Nanobody design against the ribosomal silencing factor RsfS

The target was the ribosomal silencing factor RsfS from Cystobacterineae.

Target sequence: MGPAENPAAKALAHRIGNLLVDKKAQDVVILDVRGMTSYADYFVIASAETDRQVSAMAENVQVQLKTGDEPMRPIGTEGFETGQWVLLDYGEVVAHLFLTDLRAHYDLEGLWADASREKLA

Starting nanobody, numbered sequentially along the chain: QVQLQESGGGLVQAGGSLRLSCAASGITISGAVLAWYRQTPGKQRERIAIIIFGGMKLYVDSVKGRFTISRDDAKNTMYLQMNSLIPEDTAVYYCNLDLPIDGTVVEFWGRGTQVTVSS

Co-folded model of the target and the binder:
Amino acid sequence: MGPAENPAAKALAHRIGNLLVDKKAQDVVILDVRGMTSYADYFVIASAETDRQVSAMAENVQVQLKTGDEPMRPIGTEGFETGQWVLLDYGEVVAHLFLTDLRAHYDLEGLWADASREKLA
Amino acid sequence: QVQLQESGGGLVQAGGSLRLSCAASGITISGAVLAWYRQTPGKQRERIAIIIFGGMKLYVDSVKGRFTISRDDAKNTMYLQMNSLIPEDTAVYYCNLDLPIDGTVVEFWGRGTQVTVSS
Repeated sequence: MGPAENPAAKALAHRIGNLLVDKKAQDVVILDVRGMTSYADYFVIASAETDRQVSAMAENVQVQLKTGDEPMRPIGTEGFETGQWVLLDYGEVVAHLFLTDLRAHYDLEGLWADASREKLA
Repeated sequence: QVQLQESGGGLVQAGGSLRLSCAASGITISGAVLAWYRQTPGKQRERIAIIIFGGMKLYVDSVKGRFTISRDDAKNTMYLQMNSLIPEDTAVYYCNLDLPIDGTVVEFWGRGTQVTVSS
């Protein structure tokens, strides 16, 4: 018996991922962590070479999700001050946006190695 | 056998402070994702504070600036410092631990402690 379906969260994860691809984020990946952690159903993980690029792509995600007929706001954000690891918390979907070296160091993908993985770019 | 035991709840006047503790036994908290949740009757349990990998702390807006999550790995305990309490903070508070083991993450929950903030 697999974990419960959550098509709204899956759609949000893809929307965030596509916005990151549009801003030229590196190695944009969606991890399906349903049933594997308490705090999210999906992680969206991406990186960029500079802190300015990390902050800019994080800002674009927030702007684009606030725009339109059904605006969405994160329930929390962290890391904008440094741009080294920016976290956008949309509840069931959490985006992790890293400087490239920090992504390799923390290796969130290795920690959830059993999660289904989808690479967007 | 893994157990998480919350303590430090109780009745407090608005504007007051409480410190919640969550002591772990049967497991070390080192390397874990640590969180506090709360639940009011008739509502879903909500995540209010979390320490994720690398030590980044995240708070929901309703508690940011008033609550502080922390950990003491030597005592195998996490904490929630709650300042400037308001009646809307009244809830059962739960500690939560997600521990990576061999490419998966195993979750653990405490039994909860009541916090009541009187006006």

All structures and binding changes described here were computed, not measured.

Round 1. The starting nanobody served as the template, the design to beat. Its Asn96, which hydrogen-bonded to target Ser38, was changed to Tyr. The variant scored level with the template and was not kept. Tyrosine lay against Ser38 and bonded to its backbone and to target Thr37, apparently trading one polar arrangement for an equivalent one.

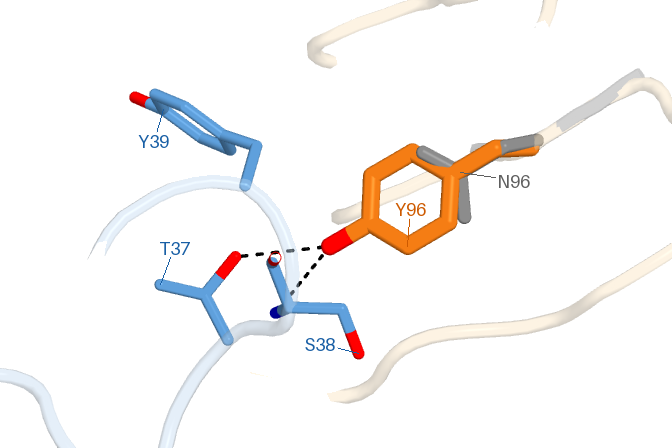
Asn96 to Tyr beside Thr37, Ser38 and Tyr39, with the old side chain gray, the new one orange and target residues blue. Throughout, dashed lines are the polar contacts of just the one model drawn; the discussion ignores those that don't recur across predictions.

Round 2. Lys57 to Arg in CDR2 was paired with Gly103 to Ala in CDR3. The lysine had grazed target Glu78, and the glycine target Leu111, Ala113 and Asp114. Predicted binding was essentially unchanged, and the template stayed. Arginine still only brushed Glu78 and alanine Asp114, so both side chains were probably too peripheral to matter.

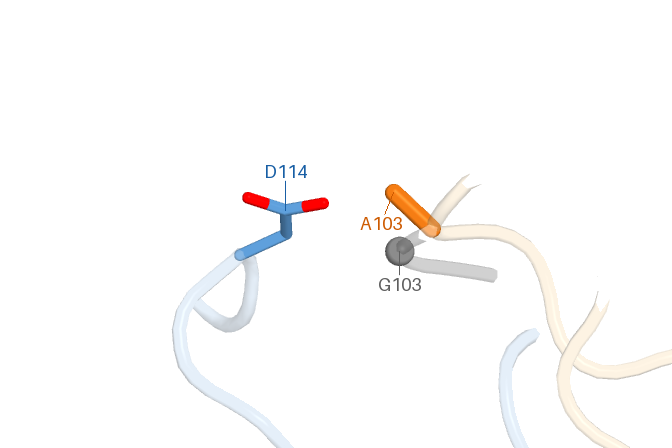
Gly103 to Ala near target Asp114, with the old binder laid onto the new pose.

Round 3. CDR2 Leu58, which rested on the target's strand residues Gly76, Thr77, Glu78, Leu87 and Asp89, was changed to Tyr. This variant was predicted to bind worse and was dropped. It could not be placed reliably on the target, so the reason is uncertain, but the ring may have been too large to lie against the sheet.

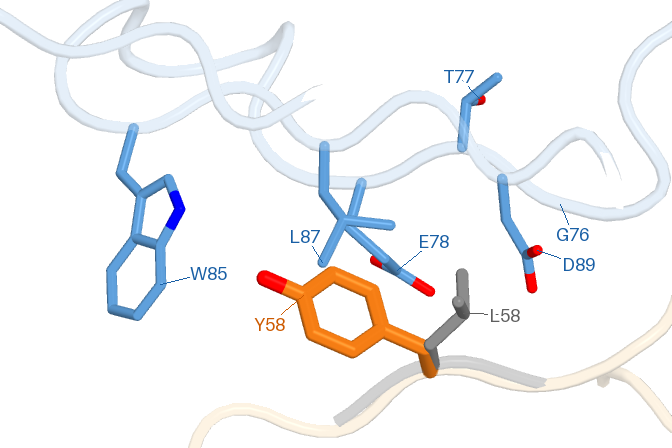
Leu58 to Tyr near target Gly76, Glu78, Leu87 and Asp89, with the variant laid onto the earlier design's pose.

Round 4. Met56 to Leu altered a CDR2 side chain lying across target Glu78, Trp85 and Leu87. It scored below the template and was discarded. Leucine kept Trp85 and Leu87 but lost Glu78, while binder Thr104 gained a hydrogen bond to target Asp114. The longer, unbranched methionine probably followed this surface more closely.

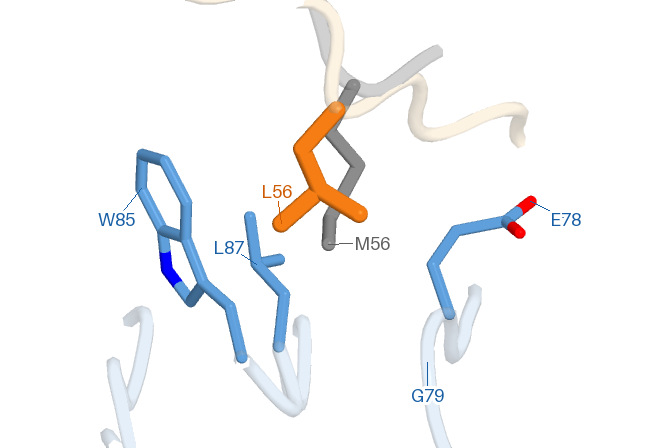
Met56 to Leu among target Glu78, Trp85 and Leu87.

Round 5. CDR3 Asp98, which hydrogen-bonded to target Thr37 and Ser38 and packed against Thr37, was changed to Asn. The model predicted better binding, and the variant became the template. Asparagine kept only its bond to Thr37, and binder Asn96 let go of Ser38, so the contacts did not explain the gain. Perhaps a neutral amide was cheaper to bury than a carboxylate against this uncharged loop.

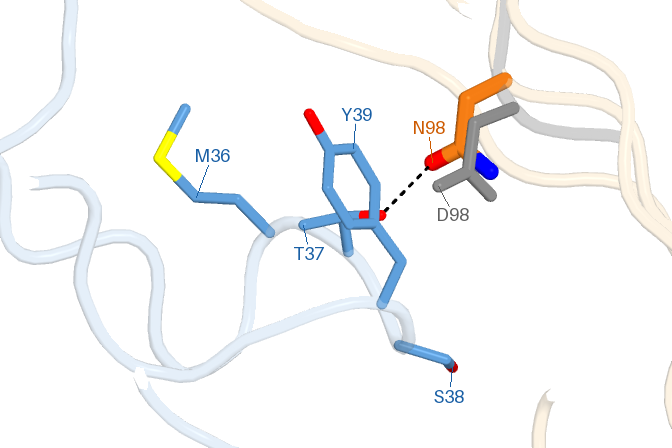
Asp98 to Asn beside target Thr37, Ser38 and Tyr39.

Round 6. Gly103 was changed to Pro. In the current template, the glycine made backbone hydrogen bonds with the backbones of target Ala113 and Asp114. The result scored below the template and was set aside. Proline retained the bond to Asp114 alone. Since alanine had been tolerated, the likely trouble was proline's constrained backbone and missing amide hydrogen.

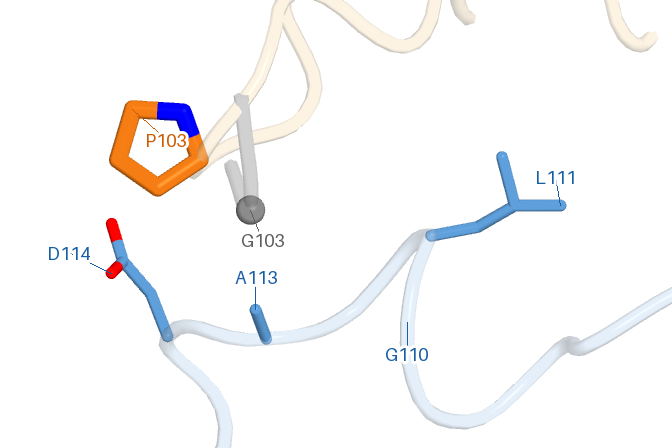
Gly103 to Pro near target Ala113 and Asp114.

Round 7. Ile52 to Leu and Met56 to Asp were made together in CDR2. Both original residues packed against target Trp85 and Leu87, and the methionine also reached Glu78. The pair was predicted to bind far worse and was rejected. No trustworthy pose emerged. A carboxylate would plausibly be unwelcome on a hydrophobic patch beside Glu78, but the two changes were not separated.

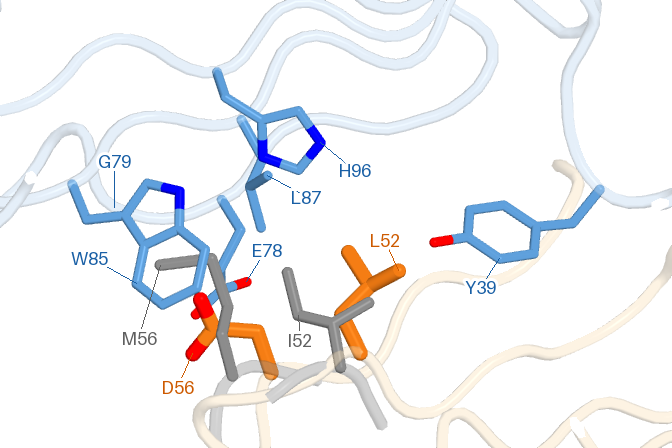
Ile52 to Leu and Met56 to Asp near target Glu78, Trp85 and Leu87.

Round 8. Gly54, in only glancing contact with target Trp85 and Tyr106, was changed to Gln. The variant scored above the template and replaced it. The glutamine made no persistent contact, so the gain had no direct explanation. Binder Tyr59 gained a backbone hydrogen bond to target Glu78 and binder Val105 met target Leu111, while binder Met56, Leu58 and Gly103 lost contacts. CDR2 may have settled slightly differently.

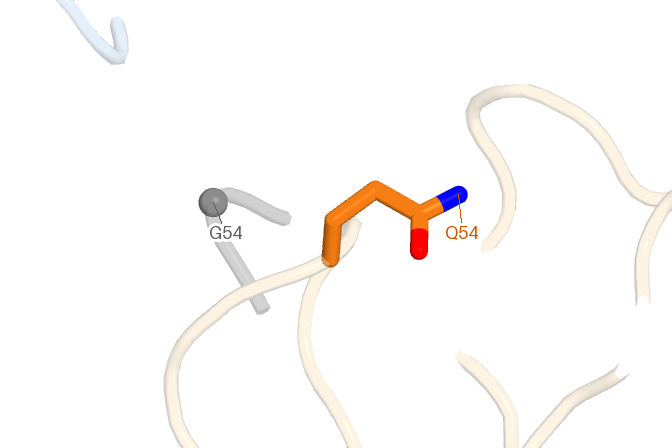
Gly54 to Gln, with the old binder laid onto the new pose and no target residue close enough to draw.

Round 9. Lys57 to Pro was combined with Asn98 back to Asp. The lysine had skimmed target Glu78, and the asparagine had bonded to target Thr37. Scoring far below the template, the variant was abandoned. Its placement was unreliable. Restoring the charge presumably gave back the earlier gain, and proline may also have distorted CDR2, but their shares were unknown.

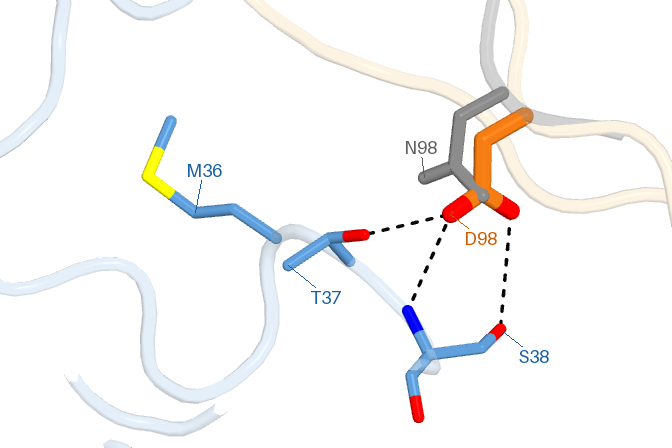
Asn98 to Asp beside target Met36, Thr37 and Ser38.

Round 10. CDR3 Pro100, which sat against target Leu111, was changed to Val. This made no real difference to predicted binding, and the template stood. Valine took over the contact, though binder Val105 lost its own with Leu111. The proline ring did not seem essential.

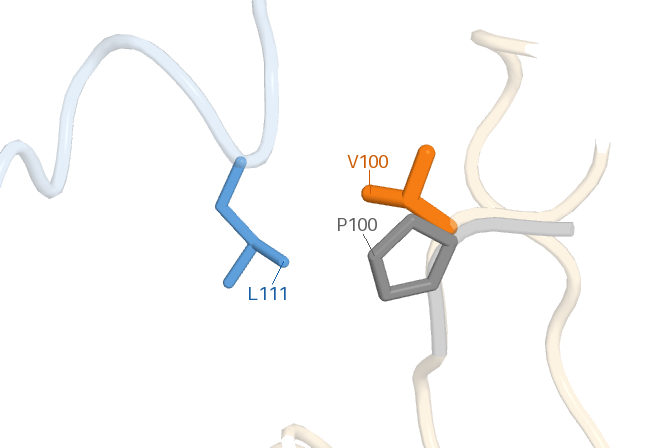
Pro100 to Val against target Leu111.

Round 11. Glu107 to Tyr replaced a CDR3 residue that packed against target Thr37 and Ser38 and hydrogen-bonded to both the side chain and backbone of Ser38. Binding was predicted to be far worse, and the glutamate was retained. The model found no dependable pose. A bulky phenol probably could not reproduce the glutamate's close polar fit to this loop.

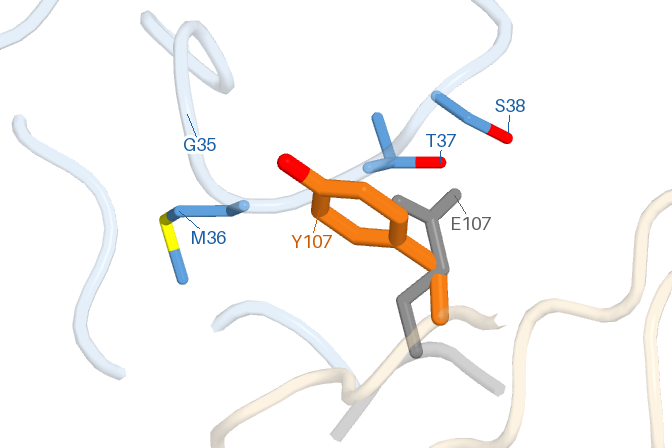
Glu107 to Tyr beside target Thr37 and Ser38.

Round 12. Ile52 to Trp was made together with Pro100 to Asn. The isoleucine had been touching target Tyr39 and Trp85, and the proline target Leu111. The combination scored above the template and took its place. Tryptophan reached across target Trp85, His96 and Leu108, while asparagine stayed against Leu111 and bonded to its backbone. Binder Val33 gained contacts with target Tyr39 and Leu111, although binder Tyr37 and Phe53 lost some of theirs. Wider hydrophobic coverage and the new hydrogen bond could each have helped, since neither change was tested alone.

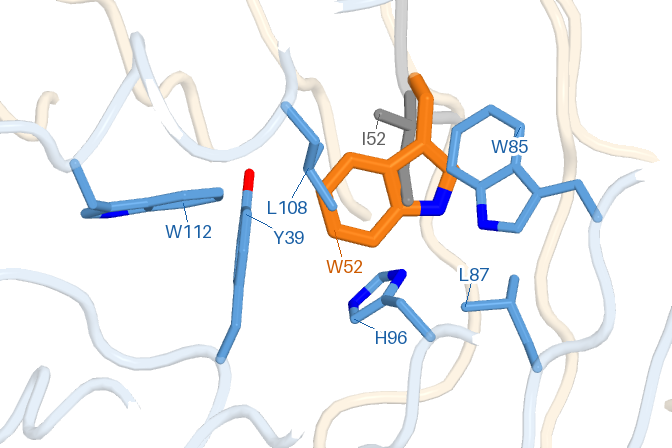
Ile52 to Trp among target Trp85, His96 and Leu108.

Round 13. The new Asn100, packed against target Leu111 and bonded to its backbone, was changed to Met. The two designs scored about the same, so asparagine stayed. Methionine kept the packing without the hydrogen bond, and binder Val105 lost target Met36 but gained Leu111. The bond appeared dispensable, hinting that Trp52 had mattered more in the previous round.

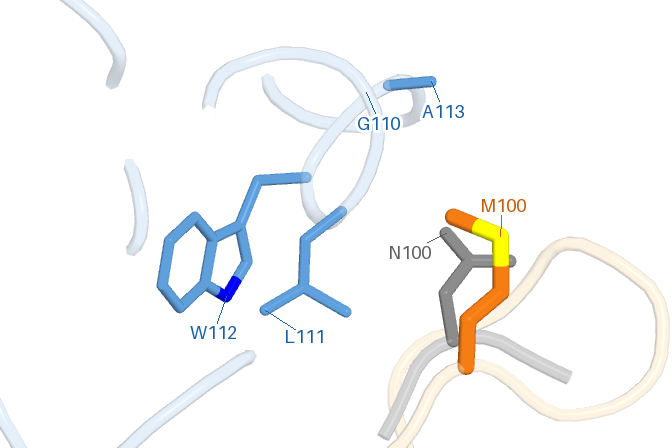
Asn100 to Met near target Leu111 and Trp112.

Round 14. Leu58 to Val and Tyr59 to Glu changed neighbors in CDR2. The leucine had rested on target Glu78, Leu87 and Asp89, and the tyrosine's backbone had bonded to Glu78. The variant was predicted to bind about as well as the template and was not adopted. Valine touched target Gly76 and Leu87, while the glutamate found no lasting partner. A smaller aliphatic residue seemed sufficient at 58, at least in this pairing.

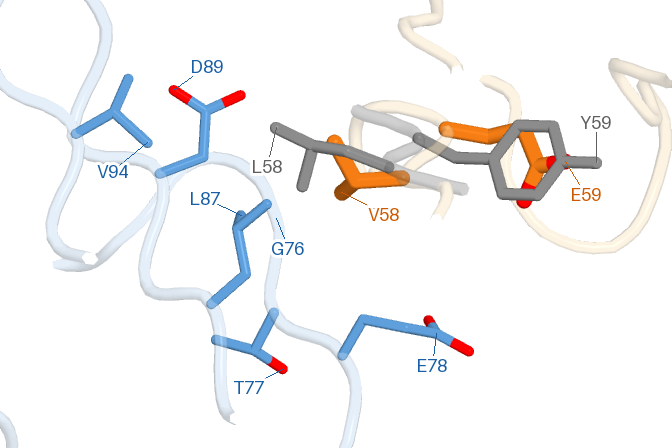
Leu58 to Val and Tyr59 to Glu near target Gly76, Glu78 and Leu87.

Round 15. Asn98, which bonded to target Thr37 and lay against target Tyr39, was changed to Phe. The variant fell below the template's score and was not kept. The ring packed against target Thr37, Tyr39 and Trp112 but could not make the hydrogen bond. Binder Val33, Trp52 and Gln54 also lost contacts with target Leu111, Leu108 and Tyr106, respectively, suggesting that the added bulk had shifted the interface.

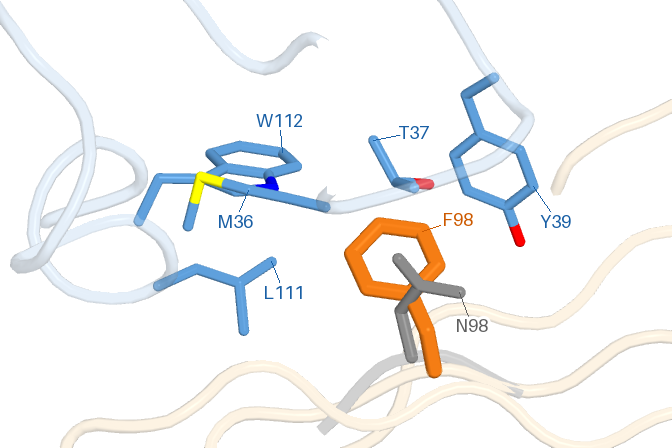
Asn98 to Phe among target Thr37, Tyr39 and Trp112.

Round 16. CDR1 Leu34, in marginal contact with target Tyr39, was changed to Ile. Predicted binding held steady, and the template was left alone. Isoleucine was equally remote, probably because this side chain faces the nanobody's core.

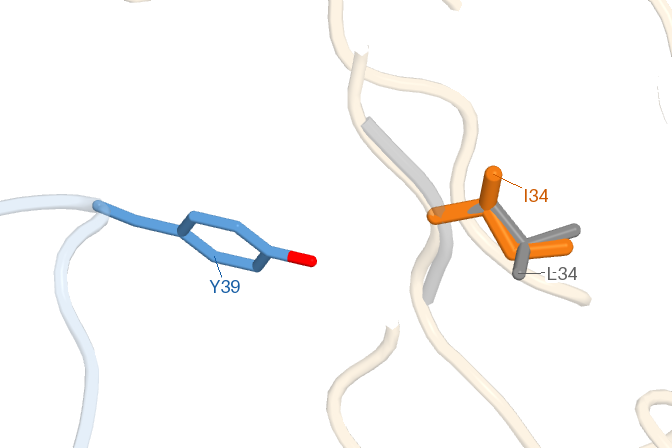
Leu34 to Ile near target Tyr39.

The best design was the template from round 12, carrying Ile52 to Trp, Gly54 to Gln, Asp98 to Asn and Pro100 to Asn. It was predicted to bind far better than the starting nanobody, with a confidently modelled interface.

Final sequence: QVQLQESGGGLVQAGGSLRLSCAASGITISGAVLAWYRQTPGKQRERIAIIWFQGMKLYVDSVKGRFTISRDDAKNTMYLQMNSLIPEDTAVYYCNLNLNIDGTVVEFWGRGTQVTVSS

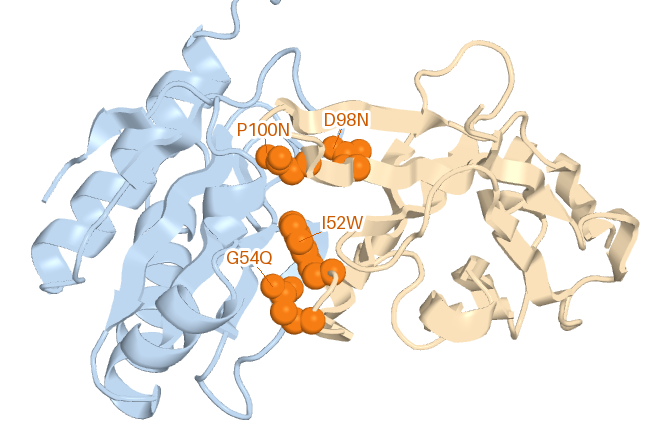
The final complex, with the target pale blue, the binder pale orange and side chains that differ from the start shown as orange spheres.

At the target's Thr37–Tyr39 loop, the predictions favored a close polar fit from the binder: a small neutral amide at 98 and glutamate at 107. Binder Val33, Ala35, Tyr37, Arg47 and Ile50 surrounded target Tyr39, and Arg47 formed a salt bridge with target Asp89, though these positions were never varied.

Over the target's Trp85 and Leu87, the model favored hydrophobic CDR2 side chains: tryptophan at 52 (tested only alongside Asn100), methionine at 56 and a modest aliphatic residue at 58. Glutamine was preferred to glycine at 54, and in the final model it packed against target Trp85 and Tyr106 and bonded to the latter's backbone. Binder position 100 tolerated varied side chains against target Leu111.

The predictions argued against aromatic rings at binder positions 58, 98 and 107, leucine at 56, aspartate at 98 and proline at 103. Aspartate at 56 and proline at 57 were also suspect, although each was tried only with another change.